# Fitting a nanobody to the strands of a viral tail fiber protein

The target, a putative L-shaped tail fiber protein from a prokaryotic dsDNA virus, posed a mixed chemical problem. Its binding site combined greasy and aromatic side chains with charges of both signs and exposed backbone. A binder had to cover the nonpolar parts while supplying partners for the polar groups it took out of water.

Target sequence, possibly a single domain: MSAGYYHFIIEQGATFRHTLTLKDSAGSLVNLTGYTGAEMDLRKNQDDSSEVLTLTTGNSRITLGGSAGTVILEISATDTASLTVGDGVYDLELTDANSKIYRIMEGTYSVRGNTSR

Starting nanobody: QVQLQESGGGLVQAGGSLRLSCAASGRTDDITIMAWFRQTPGKEREFVAAIVRDGGFLLYADSVKGRLTISRGNAKNTVSLQMNVLKPDDTAVYYCAAVSRDGSRRSDYWGQGTQVTVSS

Structure prediction before any mutation:
């Protein structure tokens, strides 16, 4: 069983929040101010046509940090509570000012149910 | 189809430095991402850093920003992780990973890991 490039753990009923920092090949922060959007699709299987959940800049689940080069991923506790326990896959794409799309991250995730603490 | 070999782990005192290396071999032309992860016993693997072919981006987890630097190695299909100002909390097995993409099909590859131990 291969794991993805990055594996997220999503706890049902807890806020999921994760911050990534982008740098260019010279090691400088990428200025995201001109980027028009971002999208992260969660799916059970990579061949599925339907997403389990979509994170976008438009639905406030992705926040681009401008000159700080950050990408903040967030799923509210209400939304994580509605996710089905299990594993899945995702990709993360950014769209720049010229409509060029970059797949900057991809991998797997697990949704954990917590019946005890 | 892709094999990854890590090297450079070992024991180091807190405040010290290590440089990890990972060499990819086999069918490497389709590799789109090379990355470092780390894992302590009983916990999930934690993303550290990656080099992304598309756009040439470097990605870092927030927890390691500023202390750990990913770069391309001198040899073809090699990446390095420079680790500075090491802390006991950096003790983990460090894994190299690669993502290969052939059209819509993604394949993930992992090295066997290299132990880094930081003594106080």
């Amino acid at each position: 069983m291969s794991a993805g490039y990055y594996h997220f753990i999503i706890e049902q009923g807890a806020t999921f929040r994760h911050t990534l920092t982008l740098k260019d090949s010279a090691g400088s922060l990428v200025n995201l101010t001109g980027y028009t959007g971002a999208e992260m699709d969660l799916r059970k299987n990579q061949d599925d046509s339907s997403e389990v959940l979509t994170l976008t800049t438009g639905n406030s689940r992705i926040t681009l940090g401008g000159s700080a080069g950050t990408v903040i991923l967030e799923i509210s506790a209400t939304d994580t509570a509605s996710l089905t326990v299990g594993d899945g896959v995702y990709d993360l794409e950014l769209t720049d000012a010229n409509s060029k799309i970059y797949r900057i991250m991809e991998g797997t995730y697990s949704v954990r149910g917590n019946t005890s603490r | 189809q892709v094999q990854l070999q890590e090297s450079g782990g070992g024991l180091v005192q807190a405040g010290g430095s290590l440089r990890l290396s990972c060499a990819a071999s086999g069918r490497t032309d389709d590799i789109t991402i090379m990355a470092w992860f780390r894992q302590t016993p009983g916990k999930e693997r934690e993303f550290v850093a990656a080099i992304v072919r598309d756009g040439g981006f470097l990605l870092y987890a927030d927890s390691v920003k500023g202390r750990l630097t990913i770069s391309r190695g001198n040899a073809k299909n090699t990446v390095s992780l420079q680790m500075n100002v090491l802390k006991p909390d950096d003790t983990a097995v460090y894994y190299c990973a690669a993502v290969s993409r052939d059209g819509s099909r993604r394949s993930d590859y992992w090295g066997q890991g290299t132990q880094v131990t930081v003594s106080s």

All structures and binding effects here, however plausible, were computed and not measured. Numbering is sequential along each chain and follows no antibody scheme. Mutations are always in the binder, and each variant was made from and compared with the baseline, the best design up to that point.

## 1. Leu58Gln/Leu59Phe/Arg106Lys

Leu58Gln/Leu59Phe/Arg106Lys was predicted to bind far more loosely than the baseline. In CDR2, Leu58 had paired its backbone with target Lys23, and Leu59 had rested on target Met105. In CDR3, Arg106 had touched target Gln46, Glu106 and Gly107. The variant had no reliable bound structure, so the loss could not be traced to one mutation.

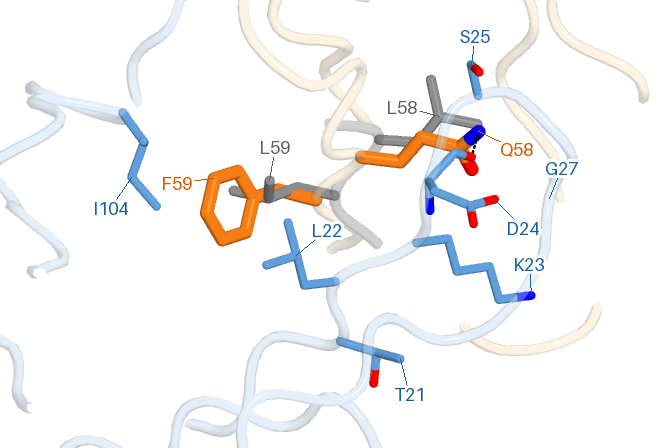
Leu58Gln and Leu59Phe near target Leu22, Lys23 and Ile104, with old side chains gray, new ones orange and target residues blue. Only one of the repeated predictions is pictured each time, with dashes for its possible hydrogen bonds; only those that persist from model to model count as bonds in the text.

## 2. Val52Met/Phe57Trp/Asp108Phe

With Val52Met/Phe57Trp/Asp108Phe in place, predicted binding was much weaker. In CDR2, Val52 had touched target Ile104, while Phe57 lay against a hydrophobic cluster of target Leu22, Val30, Tyr102 and Ile104. Asp108, in CDR3, had met target Gly4. All three replacements were larger and may have crowded the interface, but no dependable model emerged to show it.

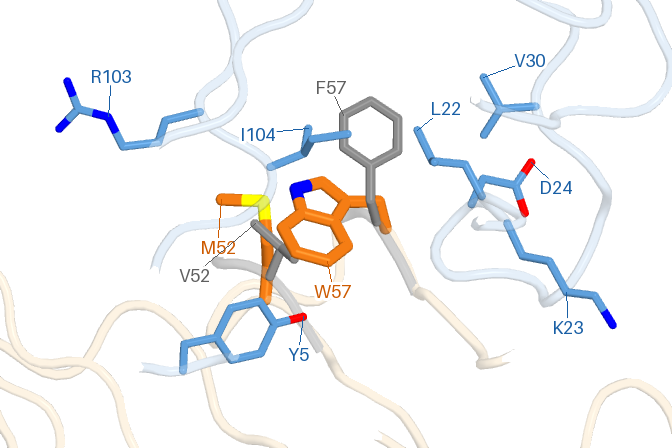
Phe57Trp and Val52Met, laid onto the earlier design's pose, near target Leu22, Val30 and Ile104.

## 3. Val52Pro/Gly56Asn/Arg101Pro

The computed effect of Val52Pro/Gly56Asn/Arg101Pro was strongly negative. Gly56 of CDR2 had only grazed the target, but Arg101 of CDR3 had formed a salt bridge with target Glu106, despite lying near target Arg103. Proline could not supply that charge, and two prolines plus the loss of a glycine may have distorted the loops. The placement of the binder was uncertain.

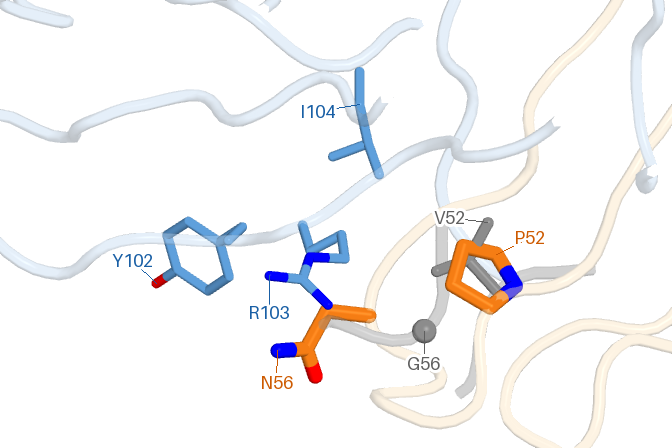
Gly56Asn and Val52Pro with target Tyr102, Arg103 and Ile104.

## 4. Ile33Val/Phe57Leu/Asp108Arg

Ile33Val/Phe57Leu/Asp108Arg was modelled as a far looser binder, with no settled position on the target. Ile33, in CDR1, had leaned on target Tyr5. The variant shortened that side chain, removed the Phe57 ring from the hydrophobic cluster and reversed the charge at 108. Any of these could have contributed.

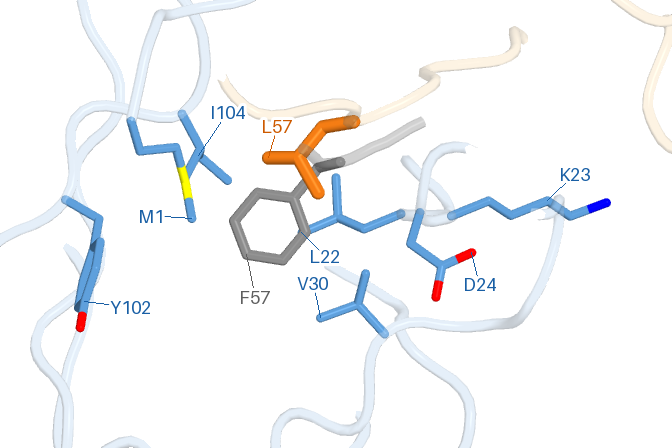
Phe57Leu near target Leu22, Val30, Tyr102 and Ile104.

## 5. Ile33Leu/Leu59Phe/Arg106Lys

With Ile33Leu/Leu59Phe/Arg106Lys, predicted binding fell sharply, and the complex could not be modelled reliably. The last two mutations recurred from variant 1, casting suspicion on that pair without separating them. Phenylalanine may have been too bulky beside target Met105, and lysine kept arginine's charge but lacked its broad guanidinium group.

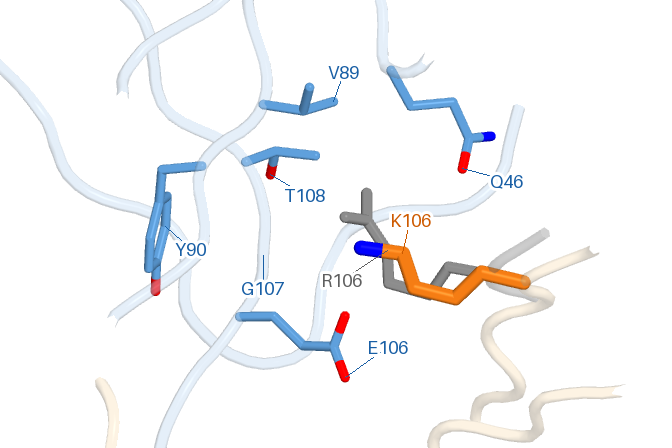
Arg106Lys, laid onto the earlier design's pose, near target Gln46, Glu106 and Gly107.

## 6. Asp108Ser

Asp108Ser had a negative effect on predicted binding. Asp108 had touched only target Gly4, yet the serine variant lacked a trustworthy pose. That modest contact hardly explained the loss, although the acid's charge or reach may have mattered.

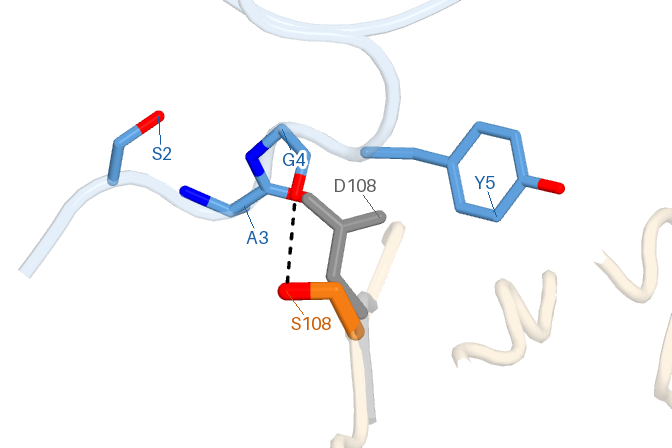
Asp108Ser beside target Ala3, Gly4 and Tyr5.

## 7. Leu59Ile/Asp108Glu

Leu59Ile/Asp108Glu was predicted to bind more tightly than the baseline. Where Leu59 had touched target Met105, the β-branched Ile59 nestled against target Leu20, Leu22 and Ile104. Glu108, one methylene longer than aspartate, kept the contact with target Gly4 and reached target Tyr5, hydrogen bonding to its backbone. Either change could have helped, and both were carried into the new baseline.

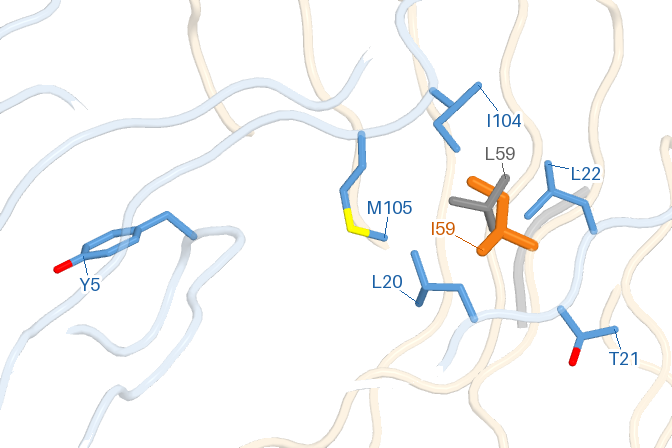
Leu59Ile among target Leu20, Leu22, Ile104 and Met105.

## 8. Asp54Thr/Val99Met/Arg106His

With Asp54Thr/Val99Met/Arg106His in place, binding was expected to be weaker. Asp54, in CDR2, had touched target Tyr102 and hydrogen bonded to the backbone of target Arg103. In CDR3, Val99 and Arg106 had covered target Glu106 and Gly107, respectively. The new contacts were too uncertain to assign a cause.

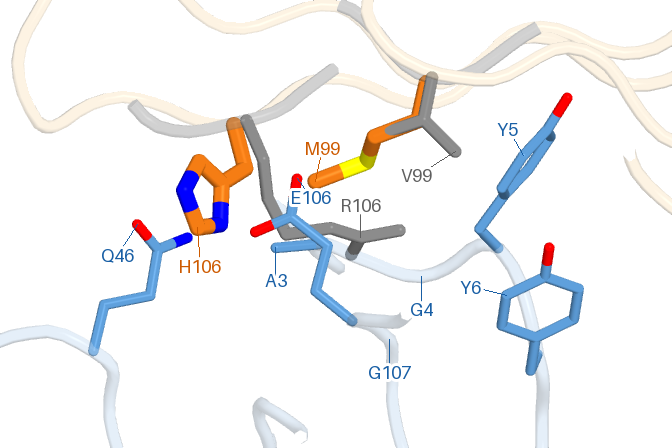
Arg106His and Val99Met near target Gln46, Glu106 and Gly107.

## 9. Asp54Arg

The predicted effect of Asp54Arg was unfavorable. Arg54 held no steady contact, giving up target Tyr102 and Arg103, and binder Glu108 lost its hydrogen bond to target Tyr5. New backbone bonds to target Thr19 and Ser25 evidently did not compensate. Repulsion from target Arg103 was a plausible cause.

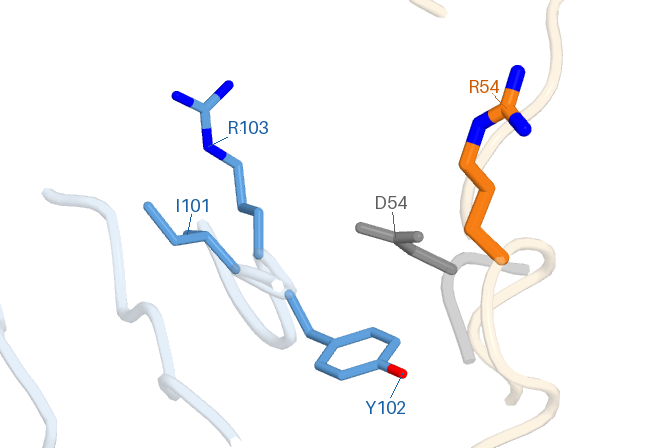
Asp54Arg with target Ile101, Tyr102 and Arg103.

## 10. Phe57Ile/Ile59Trp

Phe57Ile/Ile59Trp was expected to bind much more loosely and yielded no credible complex. The two original side chains had shared target Leu22 and Ile104. Both replacements were hydrophobic, but shifting the bulk from position 57 to 59 may have spoiled the fit, suggesting that shape mattered here as well as greasiness.

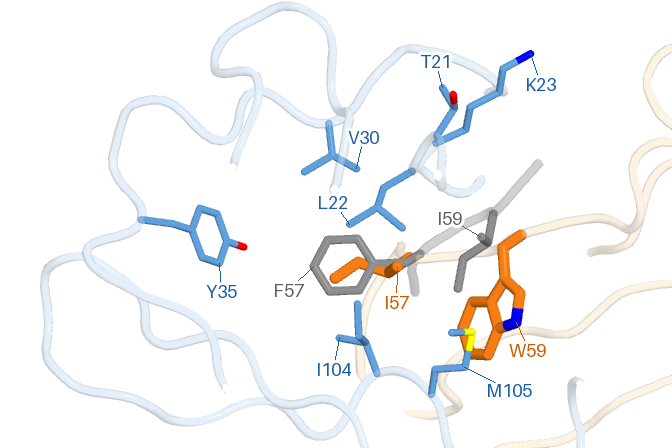
Ile59Trp and Phe57Ile near target Leu22, Val30, Ile104 and Met105.

## 11. Glu108Ala

With Glu108Ala, predicted binding weakened. Alanine still touched target Gly4 but lost both the packing and the hydrogen bond with target Tyr5. Binder Asp54 also lost its bond to target Arg103. Together with Asp108Ser, this suggested that position 108 preferred an acid to a small neutral residue.

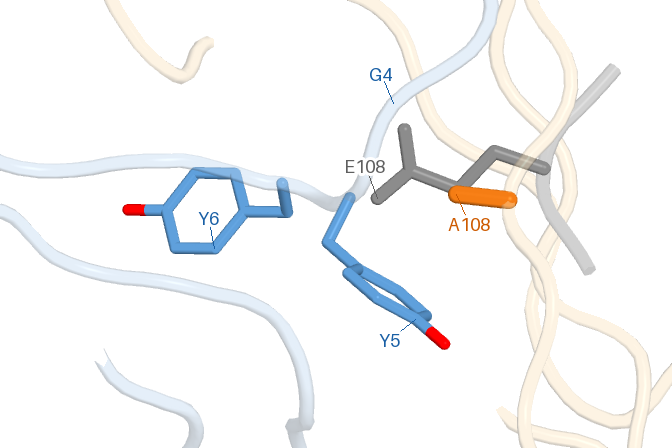
Glu108Ala beside target Gly4, Tyr5 and Tyr6.

## 12. Asp54Glu

The computed effect of Asp54Glu was about neutral, and the baseline kept aspartate. Glu54 still touched target Tyr102, but the hydrogen bond to target Arg103 disappeared, as did the one from binder Glu108 to target Tyr5. Neither bond therefore seemed essential. Given the result with arginine, charge at 54 may have counted for more than exact geometry.

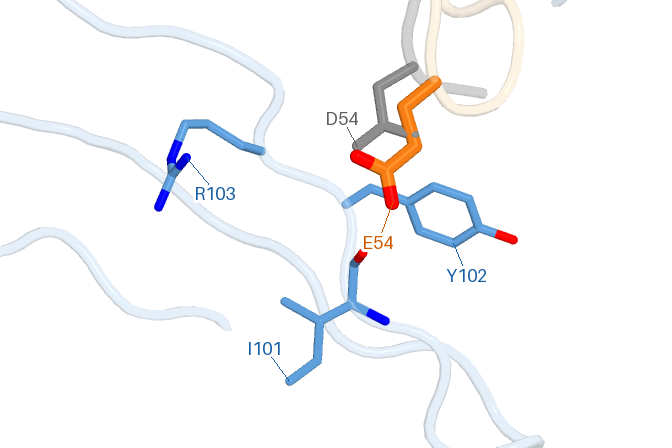
Asp54Glu with target Ile101, Tyr102 and Arg103.

## 13. Ala50Glu/Leu58Tyr/Ser104Glu

Ala50Glu/Leu58Tyr/Ser104Glu was modelled as a tighter binder than the baseline. In CDR2, Ala50 had merely brushed target Tyr6, whereas Glu50 hydrogen bonded to target Tyr5. Tyr58 kept the backbone pairing with target Lys23, and its ring extended the packing beyond target Lys23 and Asp24 to Ser25. In CDR3, Glu104 retained serine's backbone hydrogen bond to target Gln46. The gain came even though binder Asp54 lost its contacts. All three mutations were carried forward, with none individually credited.

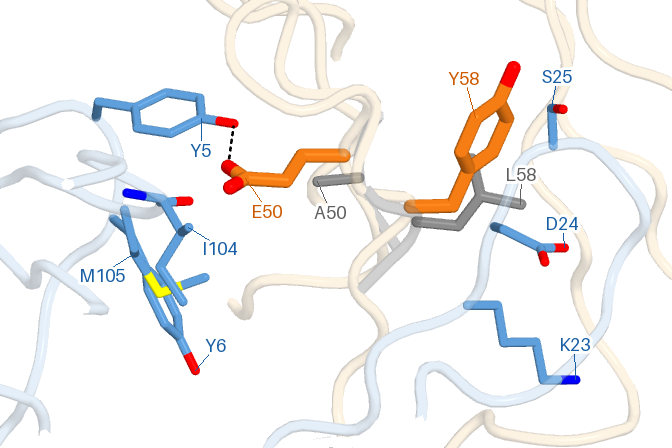
Leu58Tyr and Ala50Glu near target Tyr5, Lys23, Asp24 and Ser25.

## 14. Asp54Gly/Gly55Tyr/Tyr58Gln

With Asp54Gly/Gly55Tyr/Tyr58Gln, modelled binding was far weaker. Gly54 made no lasting contact, while Tyr55 settled on target Tyr102, which glycine had only skimmed. Gln58 kept the backbone pairing and hydrogen bonded to the backbone of target Asp24, but no longer packed against Asp24 or Ser25. Binder Phe57 also slipped off target Ile104. The lost packing may have outweighed the new contacts.

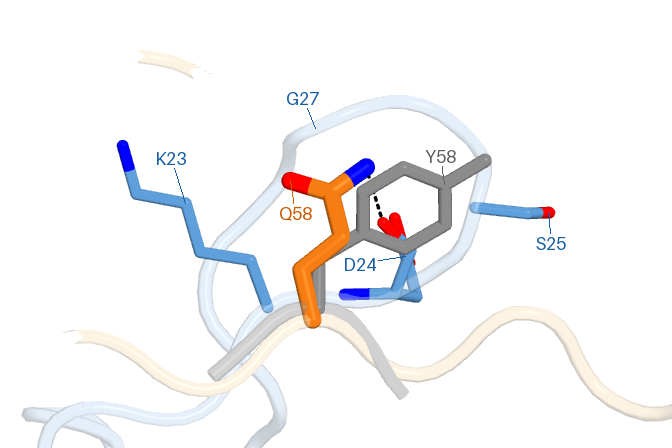
Tyr58Gln along target Lys23, Asp24 and Ser25.

## 15. Ala35Arg

Ala35Arg had a strongly positive effect on predicted binding and joined the baseline. Ala35, in CDR1, had touched target Tyr5, whereas the long arginine reached the backbone of target Glu106 and hydrogen bonded to it. Its neighbors rearranged: binder Glu50 exchanged its bond to target Tyr5 for packing on target Met105, Phe37 moved from target Tyr5 to His7, and Arg45 took up target Tyr5. The gain belonged to this one mutation and may have reflected both the new bond and the repacking.

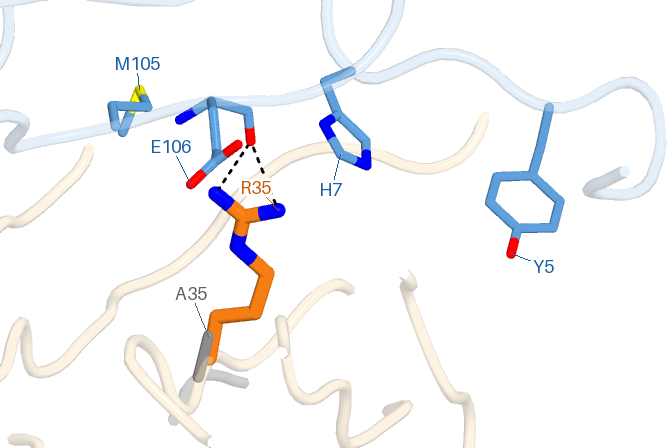
Ala35Arg among target Tyr5, His7, Met105 and Glu106.

## 16. Tyr58Asp

Tyr58Asp was predicted to bind far more loosely, and no convincing pose was found. Tyr58 had covered target Lys23, Asp24 and Ser25. Aspartate offered little nonpolar surface and put a negative charge near target Asp24. Since glutamine here had also appeared only in variants computed to be weaker, the position seemed to prefer a side chain that packed well.

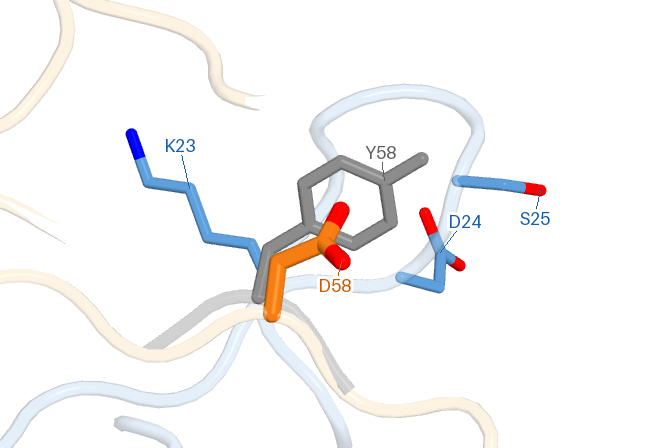
Tyr58Asp beside target Lys23, Asp24 and Ser25.

## What the predictions favored

The best design was variant 15, which carried Ala35Arg/Ala50Glu/Leu58Tyr/Leu59Ile/Ser104Glu/Asp108Glu. It had a confidently modelled interface and was predicted to bind far better than the starting nanobody.

Final sequence: QVQLQESGGGLVQAGGSLRLSCAASGRTDDITIMRWFRQTPGKEREFVAEIVRDGGFYIYADSVKGRLTISRGNAKNTVSLQMNVLKPDDTAVYYCAAVSRDGERRSEYWGQGTQVTVSS

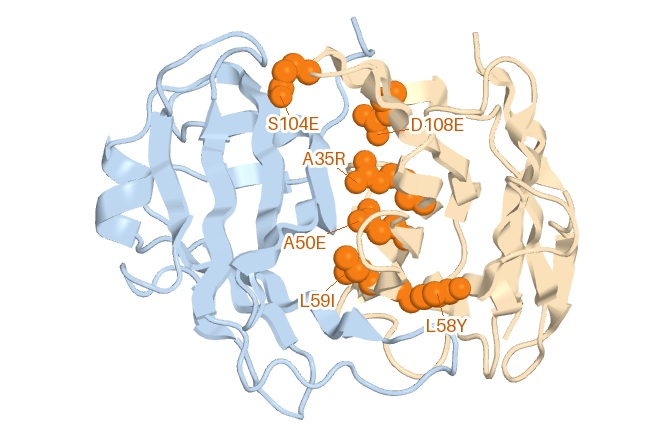
The whole final complex, with the target pale blue, the binder pale orange and the side chains that differ from the start as orange spheres.

The predictions favored a hydrophobic center, with binder Val52, Phe57 and Ile59 covering target Leu20, Leu22, Val30, Tyr102 and Ile104. Beside it, binder Tyr58, Tyr60 and Asp62 paired backbones with target Lys23, Thr21 and Thr19, and position 58 appeared to need a broad packing surface.

Around that center they favored well-placed charged side chains. The clearest was binder Arg35, which reached the backbone of target Glu106, while binder Arg101 and Arg106 formed salt bridges with its side chain. Either acid suited binder position 54, near target Arg103, and glutamate suited 108, where it finally hydrogen bonded to target His7.

The predictions argued against arginine at binder position 54, aspartate at 58, and serine or alanine at 108. Replacing Phe57 or Arg106, putting an aromatic ring at 59 and adding loop prolines also looked risky, though these were tested only in combination with other mutations.